The binder covers a patch of loops and neighbouring helix and strand, where greasy side chains lie between lysines, on the MaoC domain protein dehydratase from Thermotogota.

Target sequence: MKYEEIKINQAYETDKKITANMVESFAEITGDKNPIHLDEEFASHTLFKKRIVHGMLSVSIISSILGMEFPGPGTIYMKQEVKFLKPIYIDEKITVKITVKDKIEEKFRLVLATQIIKEDGSLGIDGEALVLFKS

Starting minibinder, 94 residues: GLSFEERFRELIERLVDAIGSYTGVIKDIAEEIIELMRKGDIEALRAKMKEFADQLEQAAKVQMSGQQAKKVLEIVEEMRDLFEEFLADYEANN

In silico complex, binder last:
Amino acid sequence: MKYEEIKINQAYETDKKITANMVESFAEITGDKNPIHLDEEFASHTLFKKRIVHGMLSVSIISSILGMEFPGPGTIYMKQEVKFLKPIYIDEKITVKITVKDKIEEKFRLVLATQIIKEDGSLGIDGEALVLFKS
Amino acid sequence: GLSFEERFRELIERLVDAIGSYTGVIKDIAEEIIELMRKGDIEALRAKMKEFADQLEQAAKVQMSGQQAKKVLEIVEEMRDLFEEFLADYEANN
């Protein structure tokens, strides 16, 4: 994909699922072993009712899509703003949506809306990325 | 003059501001409570309000900073008071 081919308001969507193994691996490699992510008994007594995926693991899925799918290989992260609106649950089907908000053409930059939509259609994560994509 | 529903929504707005994250869960629970108030399903409403208030209180005591915790606990007490006022008014008129 070439930078010139990307249009303002262009959207990319893909379905993902975050498994228990992914959550356990993320906890192990990062040290984020908060029981809200790993202990079903602990989580059952919270507003969430069951274990939730690490917010940053969900953001790392966005990062993977930017680097591998859209815009794809060669994409360099410059900035990411995120809001965690609702929890993502283990094995929940989620839709990651990337929308081109703006292009800074002289610098080969993209301003991207980065969203994760929950299985019920509600917004779980809202955010914005600034990336460099020189194809 | 604000209705009980309007006063409850104002408390929820303050709660969302004080907590700052995963606030969609709080908003969803708040809408469920409003629906129970509208239906007059008092038994379900009492159970749901107790659960919500208890969970927020627990979260404030275990998972929040001192300033954040204090603010959330104040709002929870206001919610309990508003709920008791609603029940008294409902019983007087039903």
């Amino acid at each position: 994909m070439k930078y010139e081919e990307i249009k303002i308001n262009q959207a990319y969507e893909t379905d993902k699922k975050i498994t228990a193994n992914m959550v356990e691996s993320f906890a192990e490699i990062t040290g984020d072993k908060n029981p809200i992510h790993l202990d079903e008994e602990f989580a059952s007594h919270t507003l969430f009712k069951k274990r939730i995926v690490h917010g940053m693991l969900s953001v790392s899925i966005i990062s993977s899509i930017l680097g591998m799918e859209f815009p794809g290989p060669g994409t360099i992260y410059m900035k990411q703003e995120v809001k965690f609106l609702k929890p993502i649950y283990i094995d929940e089907k989620i839709t990651v949506k990337i929308t081109v908000k703006d292009k800074i053409e002289e610098k080969f930059r993209l301003v991207l809306a980065t969203q994760i939509i929950k299985e019920d259609g509600s917004l779980g994560i809202d955010g914005e990325a600034l990336v460099l994509f020189k194809s | 003059g604000l209705s009980f529903e309007e006063r409850f929504r104002e408390l929820i707005e303050r709660l969302v501001d004080a907590i700052g994250s995963y606030t969609g869960v709080i908003k969803d629970i708040a809408e469920e409570i409003i629906e129970l108030m509208r239906k007059g399903d008092i038994e379900a409403l009492r159970a749901k309000m107790k659960e919500f208030a208890d969970q927020l209180e627990q979260a404030a005591k275990v998972q929040m900073s001192g300033q954040q915790a204090k603010k959330v606990l104040e709002i929870v007490e206001e919610m309990r008071d508003l709920f008791e006022e609603f029940l008294a008014d409902y019983e007087a008129n039903n």

Every structure and effect here comes from computational prediction, not measurement. Each step mutates the incumbent, the best binder so far.

Q: Before I order V to M at position 25 and Q to W at 63, are they predicted to hurt binding? V25, in helix 2, rests on target L47, F48 and P87; Q63, in helix 3, grazes target F42.

A: No, they help, and both are kept. M25 retains those contacts and adds a backbone hydrogen bond with target L85, while W63 covers target F42 and T46. Either may help by burying more nonpolar surface.

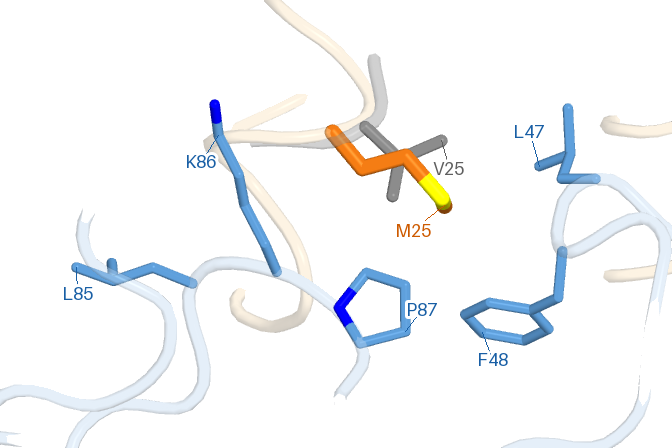
V to M at position 25, old side chain gray and new orange, with target L47, F48, L85 and P87 in blue. Only one of the repeated predictions is pictured each time, with dashes for its possible hydrogen bonds; only those that persist from model to model count as bonds in the text.

Q: Could you say whether T to P at position 23 with Q to F at 58 is favourable? T23 shares a backbone hydrogen bond with target L85; Q58 brushes target H45 and T46.

A: Yes, predicted favourable, and both carry forward. P23 trades the hydrogen bond for packing on L85, and F58 lies against target F42, H45 and T46. Broader packing plausibly explains the pair's gain.

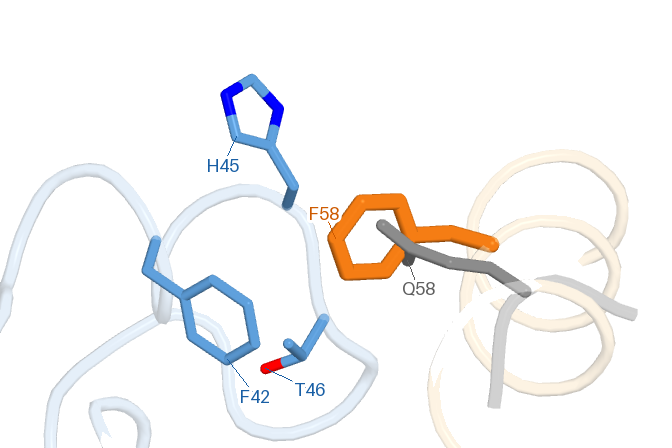
Q to F at position 58, with target F42, H45 and T46.

Q: With K to R at position 48 and E to P at 51, is predicted binding tighter or looser than the incumbent's? Binder K48 sits near the like-charged target K49, with which E51 forms a salt bridge.

A: Far looser, so the incumbent stays. No reliable bound arrangement emerges. Proline removes the acid and may distort helix 3, though arginine could share the blame.

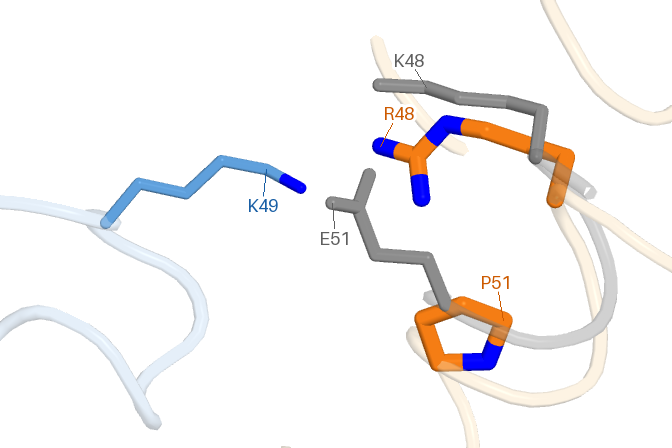
K to R at position 48 and E to P at 51, with target K49.

Q: Do D to H at position 28, F to M at 52 and F to L at 58 hurt or help? D28 pairs with target K86, F52 touches target L47, and F58 covers target F42, H45 and T46.

A: They hurt predicted binding badly and are dropped. The binder cannot be placed with confidence; losing an acid and two aromatic rings together may remove too much support.

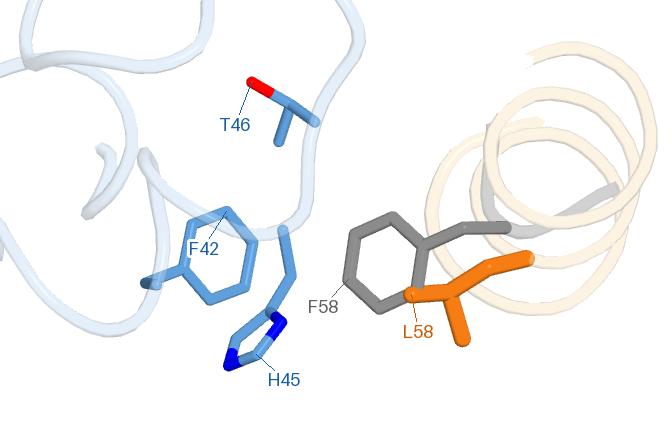
F to L at position 58, with target F42, H45 and T46.

Q: Binder loop residue S21 has no lasting contact; W63 touches target I36, F42, T46 and F48. Claim: S to A at position 21 with W to M at 63 beats the incumbent. Agree or disagree?

A: Agree, it is predicted to bind better and takes over. A21 skims target F84, M63 keeps only F42, and binder Y22 gains target L85. These contacts do not clearly explain the gain.

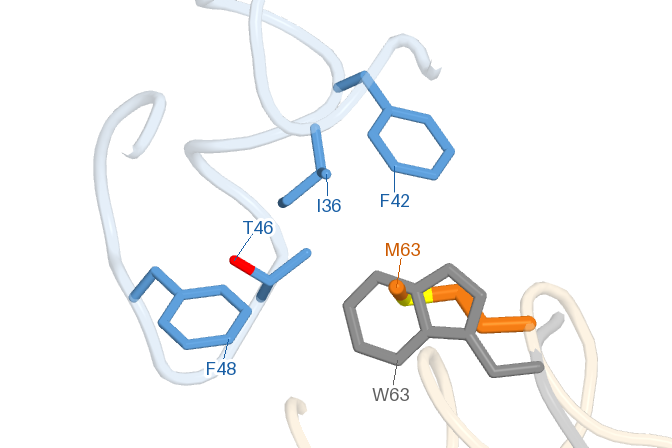
W to M at position 63, with target I36, F42, T46 and F48.

Q: Before I order D to E at position 28 and E to L at 51, do they hurt? The present acids pair with target K86 and K49, respectively.

A: Yes, predicted binding suffers greatly, and neither is kept. E28 preserves its salt bridge, but L51 makes no stable contact and binder Y22 leaves target L85. The lost pairing with K49 is the likeliest cause.

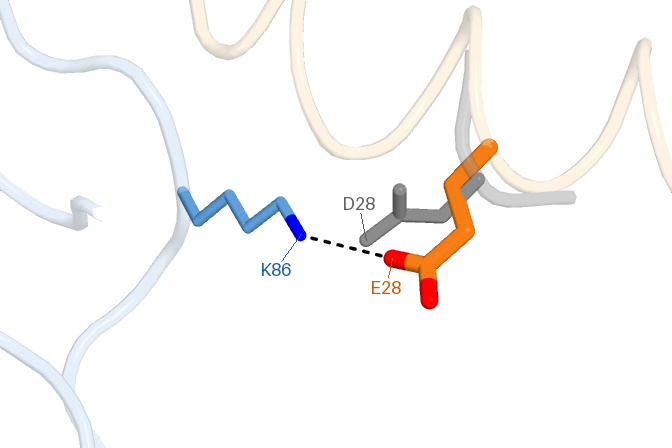
D to E at position 28, with target K86.

Q: Would P to T at position 23 with M to V at 25 be favourable? P23 leans on target L85; M25 bonds to its backbone and touches target L47, F48 and P87.

A: No, predicted unfavourable; the incumbent stands. T23 regains its backbone bond, V25 keeps the packing but loses its bond, and binder Y22 slips off L85. Poorer packing around L85 may be responsible.

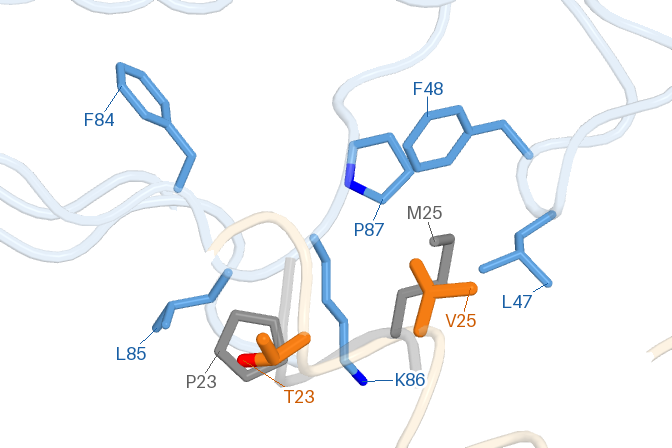
M to V at position 25 and P to T at 23, with target L47, F48, L85 and P87.

Q: Is binding modelled as tighter or looser with M to L at position 25 and A to T at 59? M25 holds the contacts just described; A59, in helix 3, has no steady partner.

A: Tighter, making this the incumbent. L25 keeps target L47, F48 and P87 without the L85 bond. T59 hydrogen-bonds to the L47 backbone, and binder M63 reaches target I36 and F48. The new hydroxyl may anchor the target loop.

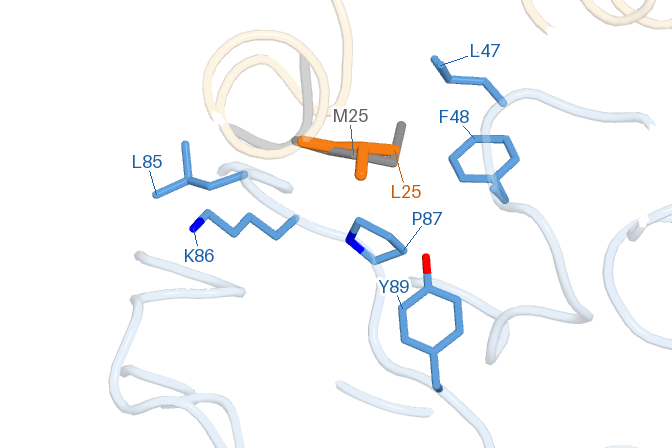
M to L at position 25, with target L47, F48, L85 and P87.

Q: Do F to Q at position 58 and T to A at 59 help or hurt? F58 covers target F42, H45 and T46; T59 bonds to target L47.

A: They hurt predicted binding severely and are discarded. Neither replacement holds a contact, and binder L56 and V62 lose target L47 and F42, respectively. The ring and hydroxyl together seem to seat helix 3.

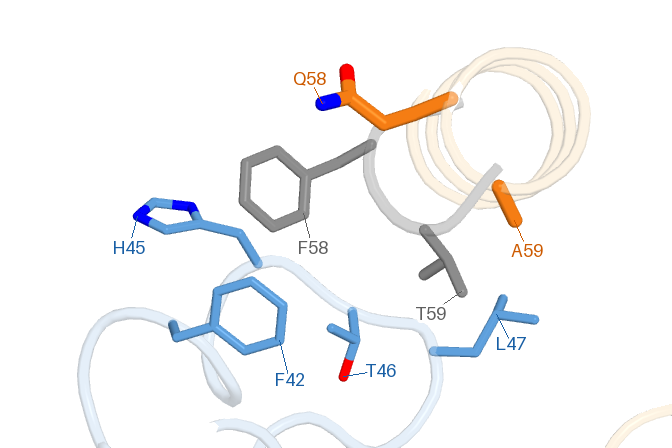
F to Q at position 58 and T to A at 59, with target F42, H45, T46 and L47.

Q: E51 pairs with target K49, Q55 touches target T46 and K49, and V62 meets target F42. Claim: E to D at position 51, Q to N at 55 and V to H at 62 improve on the incumbent. Agree?

A: Agree, predicted binding improves, and all are kept. D51 retains the salt bridge, N55 touches T46, and H62 meets F42. Binder I26 and I29 now reach target L47, perhaps because shorter side chains at 51 and 55 allow a closer fit.

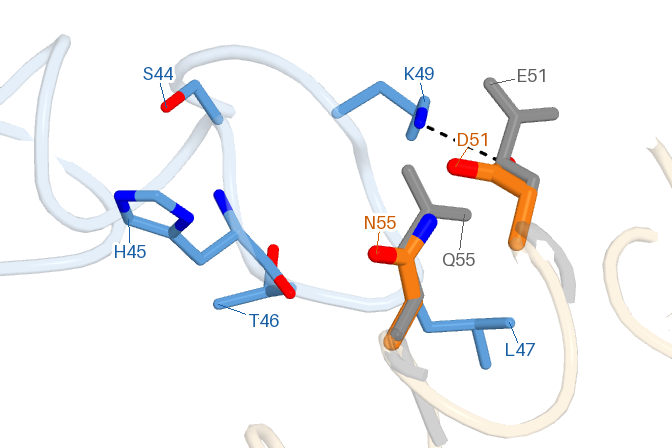
Q to N at position 55 and E to D at 51, with target T46, L47 and K49.

Q: Before I order L to F at position 25 and D to V at 51, will they hurt? L25 nestles against target L47, F48 and P87; D51 pairs with target K49.

A: Yes, predicted binding suffers, so both are dropped. F25 adds target K86 and a backbone bond with target L85, but V51 hardly reaches K49. The missing salt bridge probably outweighs those additions.

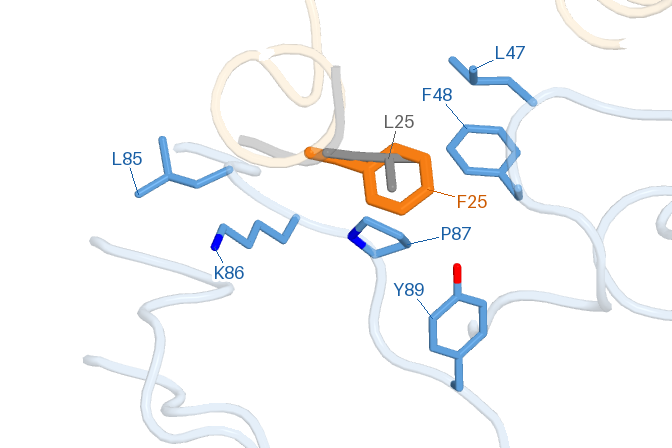
L to F at position 25, with target L47, F48, L85, K86 and P87.

Q: Could you tell me whether A to L at position 21 with N to R at 55 is favourable? A21 skims target F84; N55 touches target T46.

A: Predicted about neutral, so the incumbent remains. L21 finds no steady partner. R55 bonds to the backbones of target S44 and T46 and packs more widely, but repulsion from target K49 may cancel the benefit.

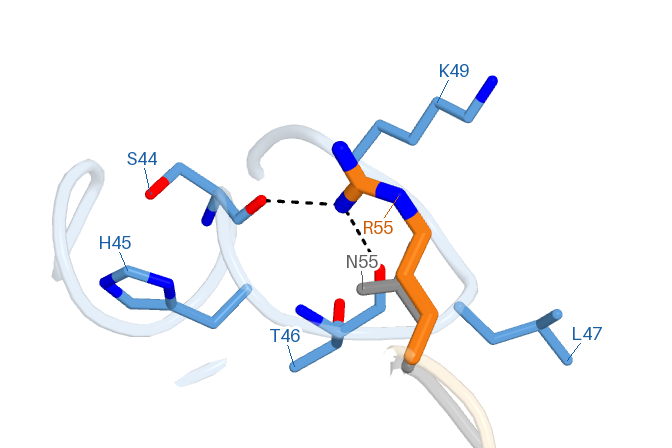
N to R at position 55, with target S44, T46, L47 and K49.

Q: Is predicted binding tighter or looser with L to N at position 25 and D to M at 51? L25 contacts target L47, F48 and P87; D51 bridges to target K49.

A: Looser, and neither is kept. N25 retains only P87, and M51 merely brushes K49. Lost hydrophobic packing and lost charge pairing could both contribute.

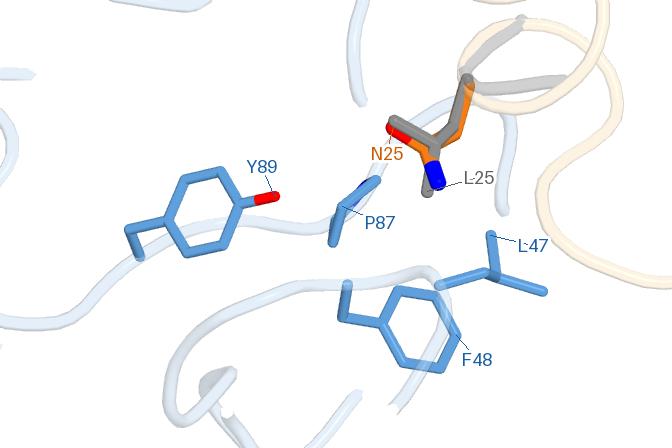
L to N at position 25, with target L47, F48 and P87.

Q: Do A to W at position 21 and I to D at 26 hurt or help? A21 grazes target F84; I26, in helix 2, rests on target L47.

A: They hurt in the prediction, leaving the incumbent in place. W21 only skims target F48, D26 scarcely meets L47, and binder I29 loses it. A charge probably suits this greasy spot poorly.

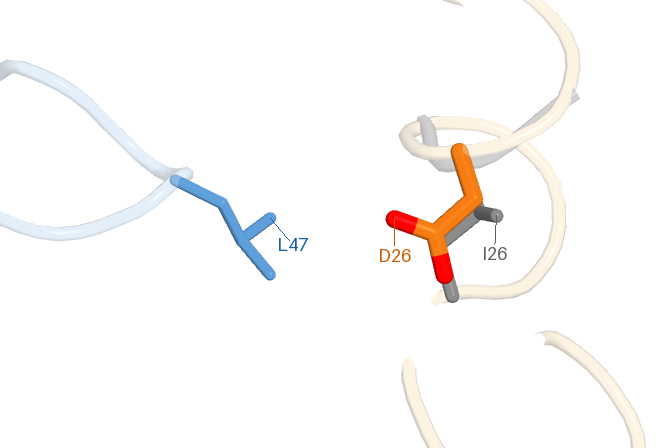
I to D at position 26, with target L47.

Q: N55 touches target T46; M63 touches target I36, F42 and F48. Claim: N to H at position 55 with M to F at 63 makes a better binder. Agree or disagree?

A: Disagree; predicted binding is worse, and both are dropped. H55 adds target H45, K49 and a bond to the target S44 backbone, but F63 loses F48 and binder I26 loses target L47. The rings may shift the fit.

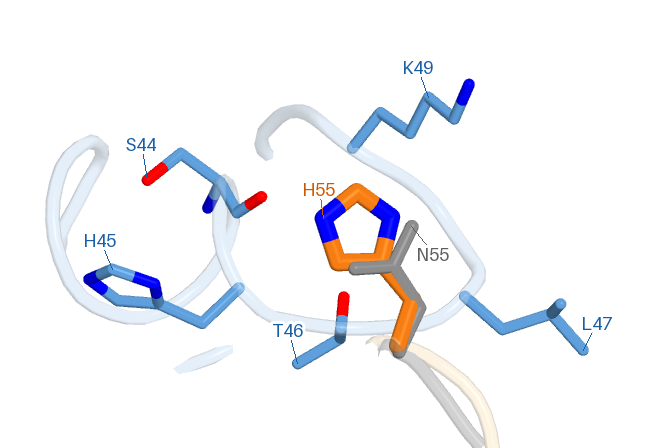
N to H at position 55, with target S44, H45, T46 and K49.

Q: Before I order L to R at position 25 and T to I at 59, do they hurt? L25 sits against target L47, F48 and P87; T59 bonds to the L47 backbone.

A: Yes, predicted binding suffers, and the incumbent holds. R25 bonds to that backbone but stops packing against L47, while I59 trades its hydrogen bond for contact with target T46 and L47. Swapping polar and nonpolar roles apparently fits less well.

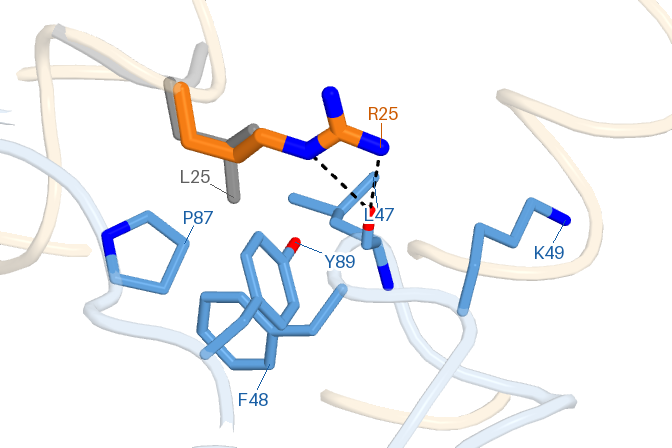
L to R at position 25, with target L47, F48 and P87.

The best design, predicted to bind far better than the start and with a confidently modelled interface, carries A21, P23, L25, D51, N55, F58, T59, H62 and M63.

Final sequence: GLSFEERFRELIERLVDAIGAYPGLIKDIAEEIIELMRKGDIEALRAKMKDFADNLEFTAKHMMSGQQAKKVLEIVEEMRDLFEEFLADYEANN

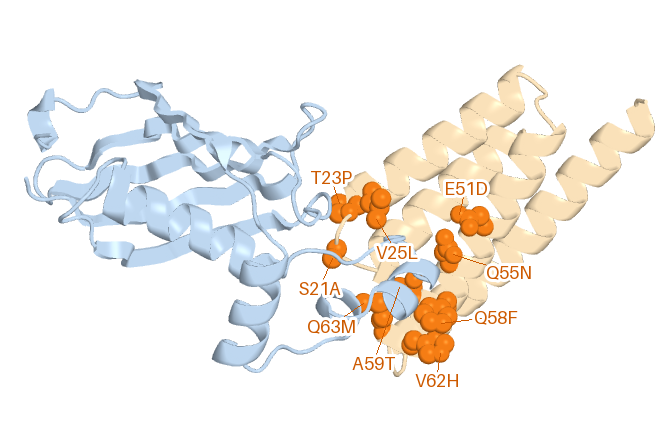
The final complex, target pale blue and binder pale orange, with side chains that differ from the start as orange spheres.

The predictions favour surrounding target L47 with hydrophobic binder residues: L25, I26, I29, F52 and L56. Around target F42, they favour an aromatic ring at 58, alongside H62 and a flexible methionine at 63. Binder Y22, P23 and G24 hold the target's F84 to P87 stretch through packing and backbone hydrogen bonds, while threonine at 59 bonds to the L47 backbone. Acids at 28 and 51 meet target K86 and K49, and a compact polar residue suffices at 55.

Because mutations come in groups, individual preferences remain inferences. The predictions argue against removing the acid at 51 or the ring at 58, putting polar or charged side chains at 25 or 26, and assuming that extra contacts alone improve a design.